Interviewer: What is the target, and where is its site?

Designer: It is a PqqD family protein from Bacillus. The site includes a strand and loop at Y30 to D34, the neighbouring E19, and helices bearing M36, Y61, D74, F78, K81 and K85.

Interviewer: The target sequence is: MNITYVKKDSVVFTEVDGEAVLLDTKAGTYFGLDEMGSFVWRQIENKLNADEIIELVKDNYEIDSSQLDIIKNDIGSFLSKLEEKSLVYQGDQK

Our starting binder is this nanobody: EVQLVESGGGLVQPGGSLRLSCAASGFNLFIAYNIGWVRRAPGKGEELVAYIKTRSGSTWYADSVKGRFTISADISKNTAYLQMNSLRVEDTAVYYCARIFSGFVDDPEFYYWGQGTLVTVSS

Predicted starting complex, target first:
Amino acid sequence: MNITYVKKDSVVFTEVDGEAVLLDTKAGTYFGLDEMGSFVWRQIENKLNADEIIELVKDNYEIDSSQLDIIKNDIGSFLSKLEEKSLVYQGDQK
Amino acid sequence: EVQLVESGGGLVQPGGSLRLSCAASGFNLFIAYNIGWVRRAPGKGEELVAYIKTRSGSTWYADSVKGRFTISADISKNTAYLQMNSLRVEDTAVYYCARIFSGFVDDPEFYYWGQGTLVTVSS
């Protein structure tokens, strides 16, 4: 499935005391991101779909093709958590 | 097949030391971006104890162990370690090596493949 996740308008990416944070300005909640989460979030802002994000993670971390299923699961889980936390929604599929 | 095998647990007196090992097979720790240790004490939930970002070497520790525990990785042996010093009775738990991906600093997902290794700290 080639899903494009779209950030909600109320969600902003910022730094608090040098740490990356997603702030939902409507809900008044925030979520700290680690380095991988920040990398993936930037790709969401660039409107990459899930498969494109997975490829960029694979390339950025020089991951062997034999471990690609593990990376797909990791990124898929993070994207699902972003949706579960109401930080993104699924966009139209092409 | 992907496997993580924990070892090095045992019975130790308060103030003692143990070194836990986590040998990985079926995947390369250098390619995995976070490896860590999670513990489960009797009657308690899981606590992330420490992790290391295998590409950068950056580490993180829970406040309960900071200054006493040190995590490391030896990519050439495909093994991660947890050095535990100044052990306390409250460190008693089964310790699991975990591959960790979360994206969120407060809500990590843990992937366990081993049975864990028991650490008992008692007089």

What are the answers based on?

Designer: Both the structures and the effects on binding are computed, not measured. Numbering is sequential along each chain, with no antibody scheme. Each round changes the baseline, the best binder so far.

Interviewer: Round one changes the CDR3 loop: F to K at position 101, G to K at 103 and F to W at 104. What happens?

Designer: The starting binder has no reliable placement on the target, so its contacts are unknown. The variant comes out behind in the prediction and is not reliably placed either.

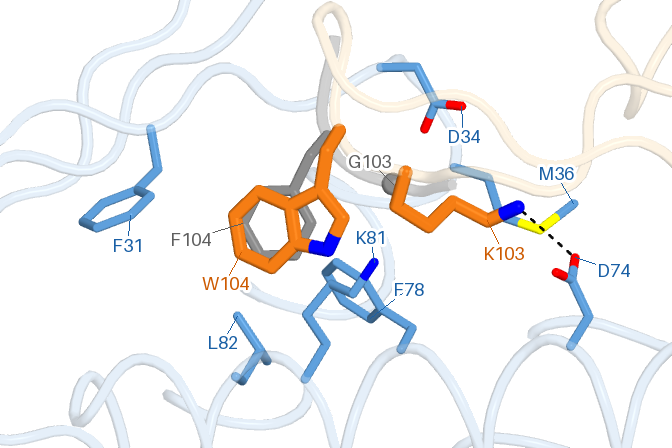
Changes F to W at 104 and G to K at 103 near target F31, D34 and F78, with old side chains gray, new ones orange and target residues blue. The close-ups each come from a single predicted structure, whose polar contacts are dashed; only those that persist from model to model count as bonds in the text.

Interviewer: And in CDR1, N to T at position 28 with I to E at 31?

Designer: Predicted binding is weaker. With neither version convincingly docked, I have no contacts to explain why.

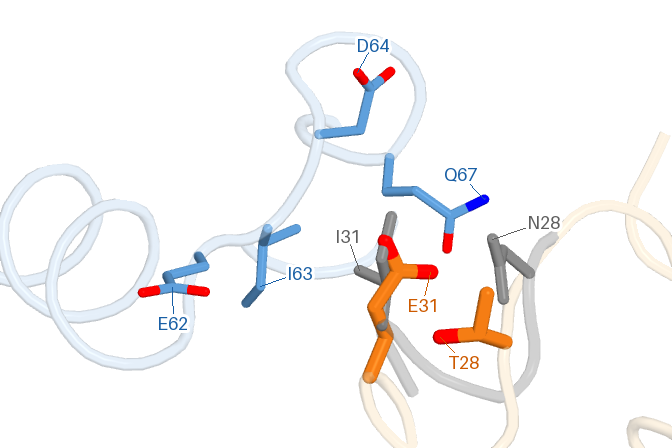
Changes I to E at 31 and N to T at 28, with target E62, I63, D64 and Q67.

Interviewer: What about R to V at position 99 and G to Y at 103?

Designer: This CDR3 pair is predicted to be deleterious. The binder's placement stays uncertain, and the two effects cannot be separated.

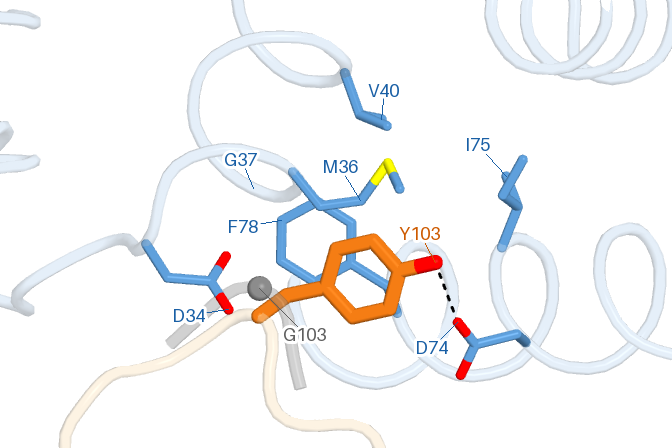
The change G to Y at 103, with target M36, D74 and F78.

Interviewer: Next, Y to R at position 33 and D to A at 107?

Designer: That is expected to be a weaker binder. Both changes raise its net positive charge, but no dependable structure shows whether that matters.

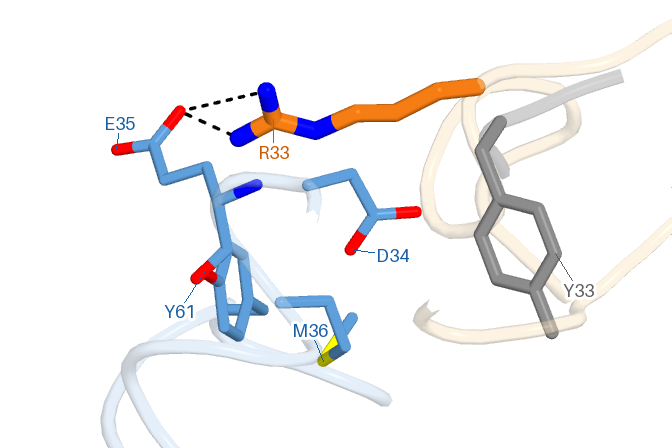
The change Y to R at 33 near target D34, E35 and Y61, with the old binder laid onto the new pose.

Interviewer: How about N to I at position 28, D to T at 107 and E to I at 109?

Designer: Together they are predicted to diminish binding, again with no trustworthy contacts. The starting sequence remains the baseline.

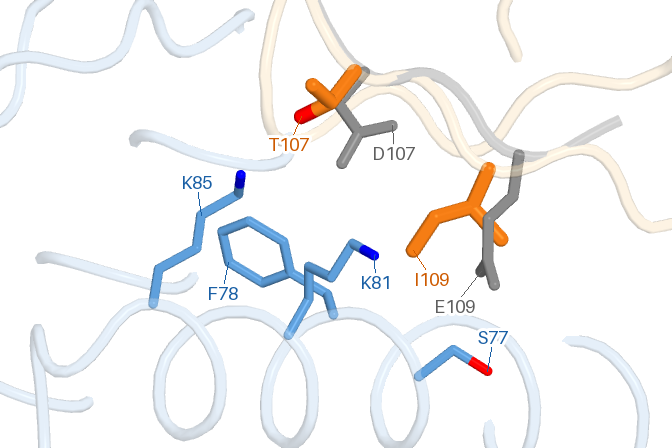
Changes E to I at 109 and D to T at 107, with target S77, K81 and K85.

Interviewer: Round six has F to T at position 101 and G to Y at 103. How does it fare?

Designer: It comes out ahead in the prediction and becomes the baseline, now with a defined pose. Binder Y103 makes a backbone-to-backbone hydrogen bond with target D34 and lies against M36, G37, D74 and F78, while binder T101 just grazes target D74. The ring plausibly fills space that glycine leaves empty. Still, Y103 also appears in round three's losing pair, so its company seems to matter.

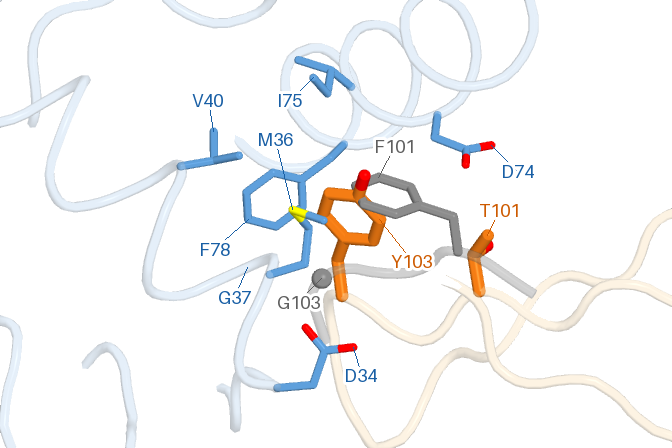
Changes G to Y at 103 and F to T at 101, with target D34, M36, D74 and F78.

Interviewer: Then F to L at position 30, F to L at 104 and V to K at 105?

Designer: Binder F30 has no lasting contact, and F104 rests on target F31, L33, F78, K81, L82 and K85. Binder V105 lies along target G32 to D34, its backbone hydrogen bonded to that of G32.

The trio is predicted to boost binding, and all three carry forward. Binder L30 stays out of contact, L104 keeps the four helix partners, and K105 adds a salt bridge with target E19 to valine's contacts. Elsewhere, binder F27 and I31 gain contact with target I70, and I31 also with target Q67. The new charge pair may help, though it is not tested alone.

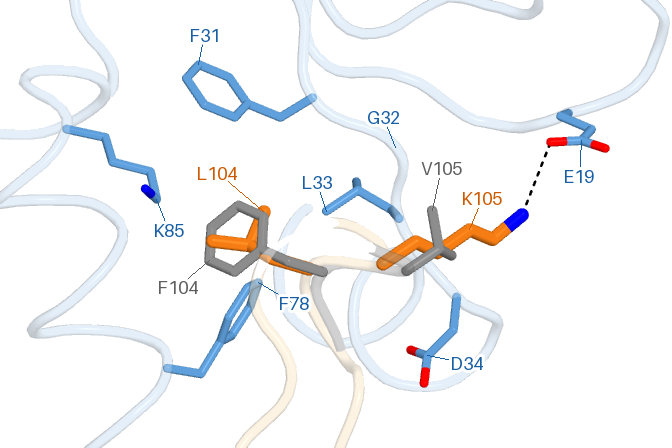
Changes F to L at 104 and V to K at 105, with target E19, G32, F78 and K85.

Interviewer: What of L to A at position 104 and Y to L at 111?

Designer: Binder L104 sits against target F78, K81, L82 and K85, whereas Y111 only brushes target D74 and S77. Predicted binding is far weaker, and the pose becomes uncertain. Alanine is probably too short to cover the hydrophobic patch, although the other change may contribute.

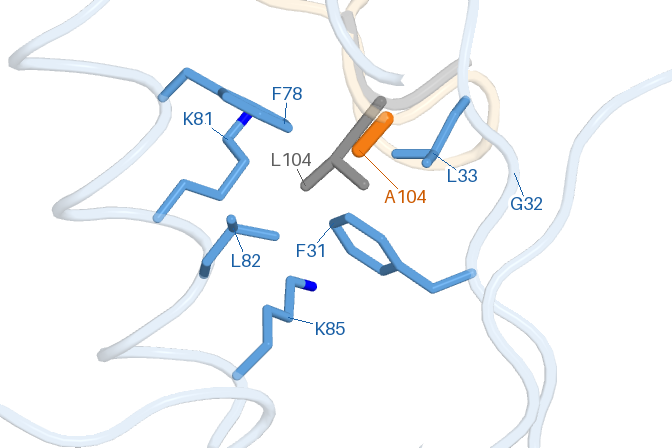
The change L to A at 104, with target F31, F78 and L82.

Interviewer: And A to I at position 32 with S to P at 102?

Designer: Binder A32 has no regular partner on the target, and S102 hydrogen bonds to target D34. The variant comes out far behind in the prediction, with no clear placement. Extra bulk or a stiffer backbone could distort the loops, but I cannot tell which.

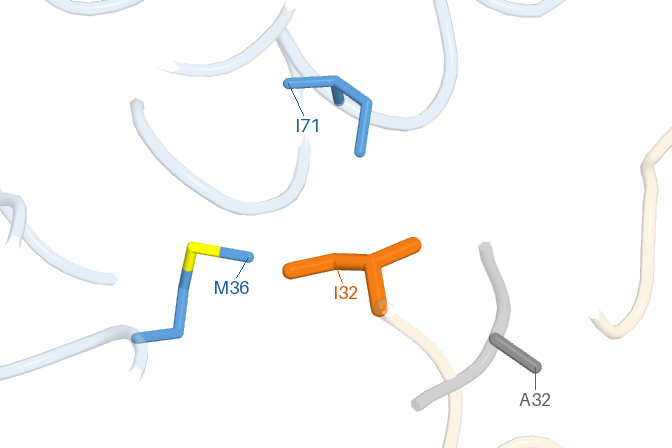
The change A to I at 32 near target M36 and I71, with the variant laid onto the earlier design's pose.

Interviewer: Round ten pairs N to T at position 28 with S to P at 102. The result?

Designer: Binder N28 has a backbone hydrogen bond with target Q67, and S102 has its bond to target D34. The pair is predicted to be strongly deleterious, leaving no credible pose. Disturbing both loops at once may be the cause.

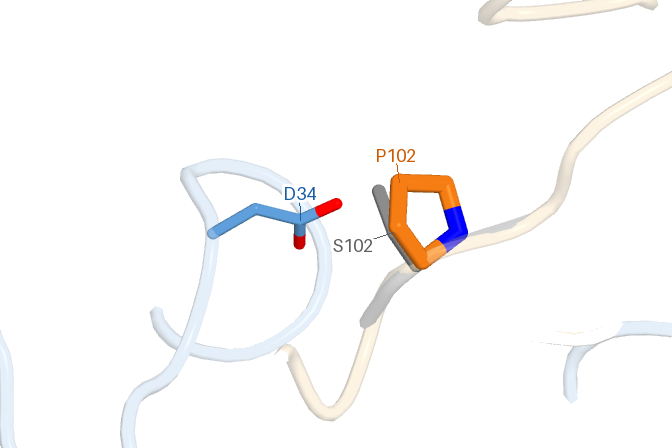
The change S to P at 102, with target D34.

Interviewer: What about T to P at position 54, in CDR2, with S to P at 102?

Designer: Of these, only binder S102 steadily touches the target, at D34. This is expected to be a weaker binder. Its P54 makes no lasting contact, P102 merely skims target D34, and Y33 gains contact with target I71. Proline lacks serine's hydroxyl, but the cost could equally come from stiffening CDR2.

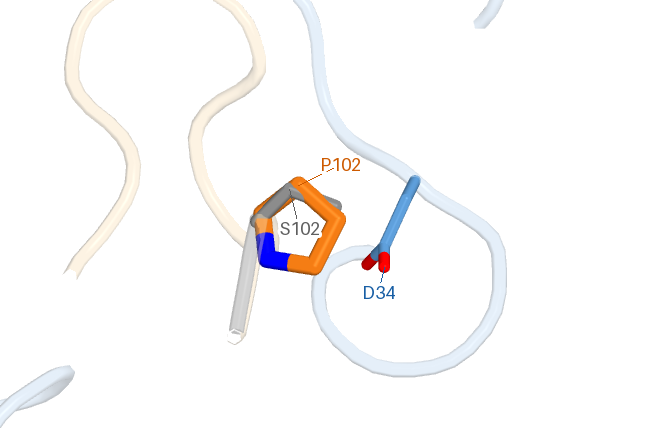
Target D34 beside the change S to P at 102.

Interviewer: Now Y to M at position 103 and K to T at 105?

Designer: Binder Y103 lies among target M36, G37, D74 and F78, and K105 pairs with target E19. The changes are predicted to be about neutral, so the baseline stays. Both backbone bonds survive, and binder M103 keeps tyrosine's partners while also leaning on target D34. Binder T105 loses the salt bridge, suggesting that it is dispensable or that methionine compensates.

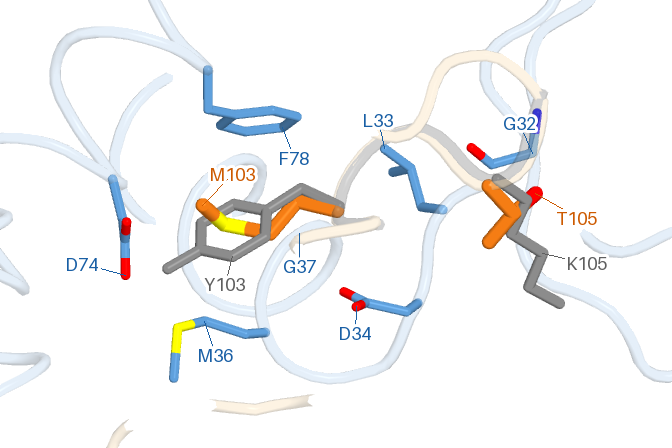
Changes Y to M at 103 and K to T at 105, with target G32, D34, M36 and F78.

Interviewer: And Y to M at position 103 with E to T at 109?

Designer: Binder Y103 sits as before, while E109 hydrogen bonds to target S77 and forms a salt bridge with K81. Predicted binding is essentially unchanged, and neither is kept. Binder T109 hydrogen bonds to target K81, and binder D107 comes near the like-charged target E84. Methionine again covers tyrosine's contacts, so a long hydrophobic side chain apparently can replace the ring.

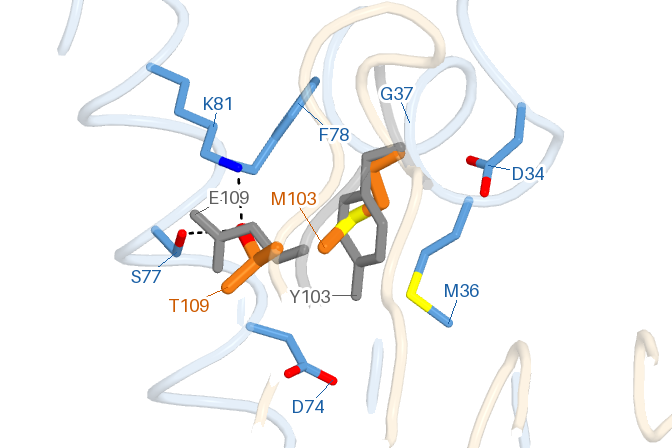
Changes Y to M at 103 and E to T at 109, with target M36, S77, F78 and K81.

Interviewer: How about I to M at position 31 and Y to S at 103?

Designer: Binder I31 touches target I63, Q67 and I70, and Y103 spans target M36 to F78 across the site. The pair is predicted to diminish binding greatly, and the docking becomes unreliable. Serine likely leaves a gap that tyrosine or methionine fills, though position 31 may share the blame.

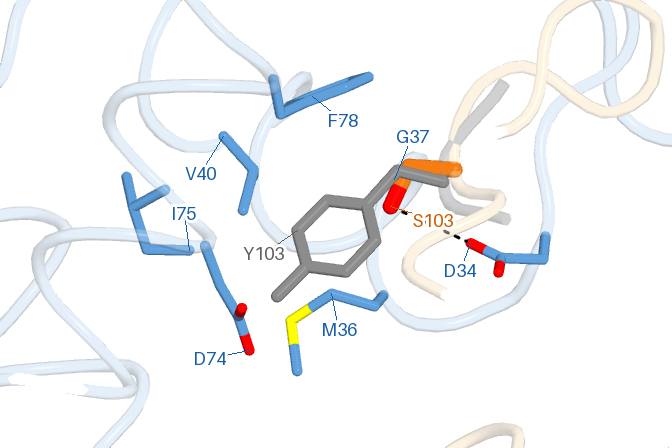
The change Y to S at 103, with target M36, G37 and F78.

Interviewer: Next come N to T at position 28, R to G at 55 and K to P at 105. What follows?

Designer: Binder N28 bonds to target Q67, R55 rests on target Y61, and K105 engages target E19 and G32. The variant comes out far behind in the prediction and cannot be placed with confidence. Proline has no backbone amide hydrogen, so it may break the pairing with target G32 that valine, lysine and threonine all allow.

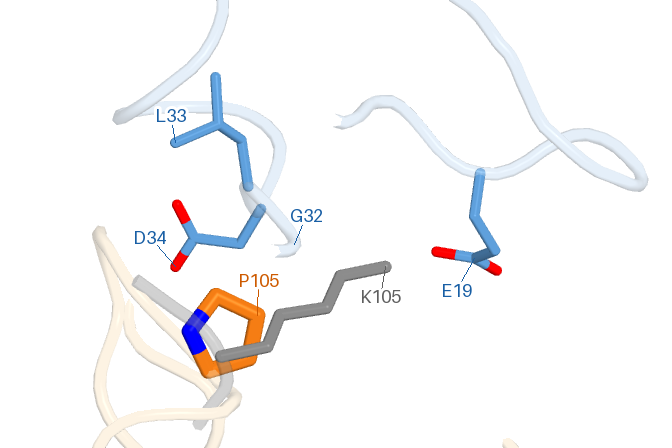
The change K to P at 105, with target E19, G32, L33 and D34.

Interviewer: And R to Y at position 99, L to D at 104 and D to T at 106?

Designer: Binder R99 forms a salt bridge with target D74, L104 covers target F78 and L82, and D106 lightly meets target F31 and G32. A much weaker binder is expected, with its pose unresolved. Losing a charge pair and putting aspartate on a hydrophobic patch are both plausible costs.

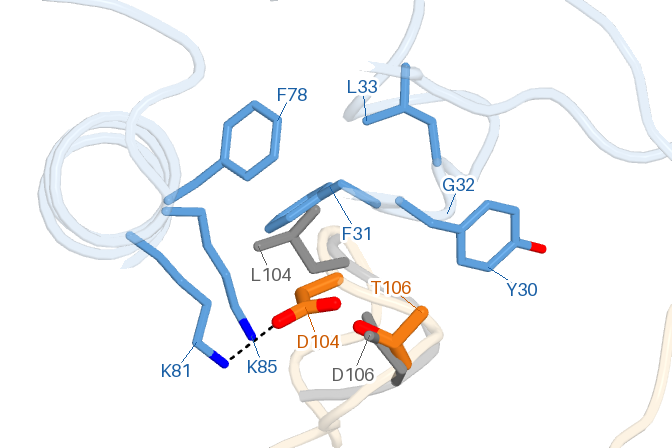
Changes L to D at 104 and D to T at 106, with target F31, G32 and F78.

Interviewer: What about R to S at position 55 and Y to V at 103?

Designer: Binder R55 lies on target Y61, and Y103 against target M36 and F78. Predicted binding is much weaker, with no settled pose. Valine is hydrophobic but perhaps too short, and losing the arginine may also count.

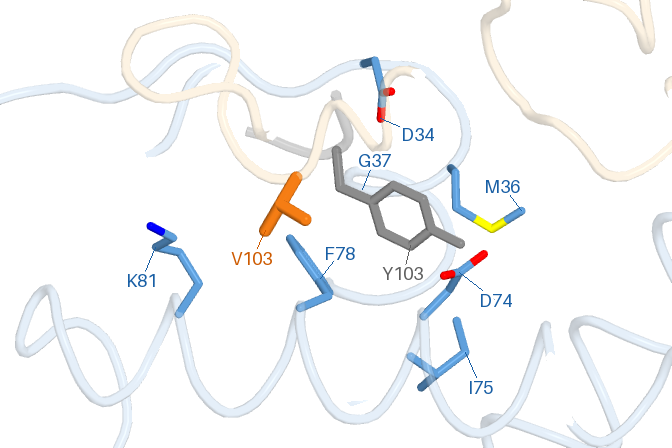
The change Y to V at 103, with target M36, D74 and F78.

Interviewer: And N to A at position 34 with S to P at 102?

Designer: Binder N34 has no persistent target contact, and S102 hydrogen bonds to target D34. The pair is predicted to be highly beneficial and becomes the baseline. Binder A34 stays off the target and P102 only grazes target D34, but binder Y33 and K53 now press on that aspartate, Y33 with a hydrogen bond. Binder F27 loses target I70, and E109 its bond to target S77.

The smaller alanine may let the loops resettle around the proline. That proline appears in three losing pairs, so its effect may depend on context, but alanine is never tested alone.

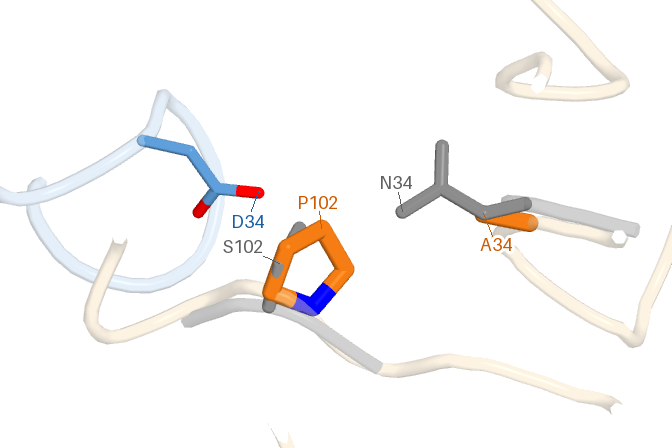
Binder changes S to P at 102 and N to A at 34, with target D34.

Interviewer: Which design is best overall?

Designer: That one, which comes out far ahead of the start in the prediction and has a confidently modelled interface. It carries L30, A34, T101, P102, Y103, L104 and K105.

Its sequence is: EVQLVESGGGLVQPGGSLRLSCAASGFNLLIAYAIGWVRRAPGKGEELVAYIKTRSGSTWYADSVKGRFTISADISKNTAYLQMNSLRVEDTAVYYCARITPYLKDDPEFYYWGQGTLVTVSS

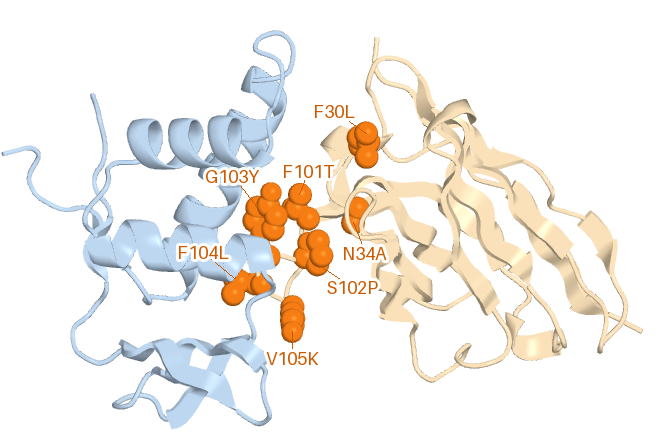
The whole final complex, target pale blue and binder pale orange, with side chains that differ from the start as orange spheres.

Interviewer: So what does this target want from a binder?

Designer: The predictions favor a CDR3 whose backbone at 103 and 105 pairs with target D34 and G32. Binder position 103 suits a large side chain, tyrosine or methionine, against target M36 and F78, and 104 suits leucine or phenylalanine against target F31, F78 and L82.

Complementary charges surround that core: binder R99 meets target D74, K105 meets target E19, and K53 meets target D34 and E35. Binder D107 and E109 face target K81, with D107 also reaching target K85. Binder I31, Y33 and R55 add contacts with target I70, D34 and Y61 respectively.

The predictions argue against small residues at 103, small or acidic ones at 104, proline at 105, and removing the arginines at 55 or 99. Proline at 102 is favored only alongside binder A34. Since every round combines changes, each of these preferences is an inference.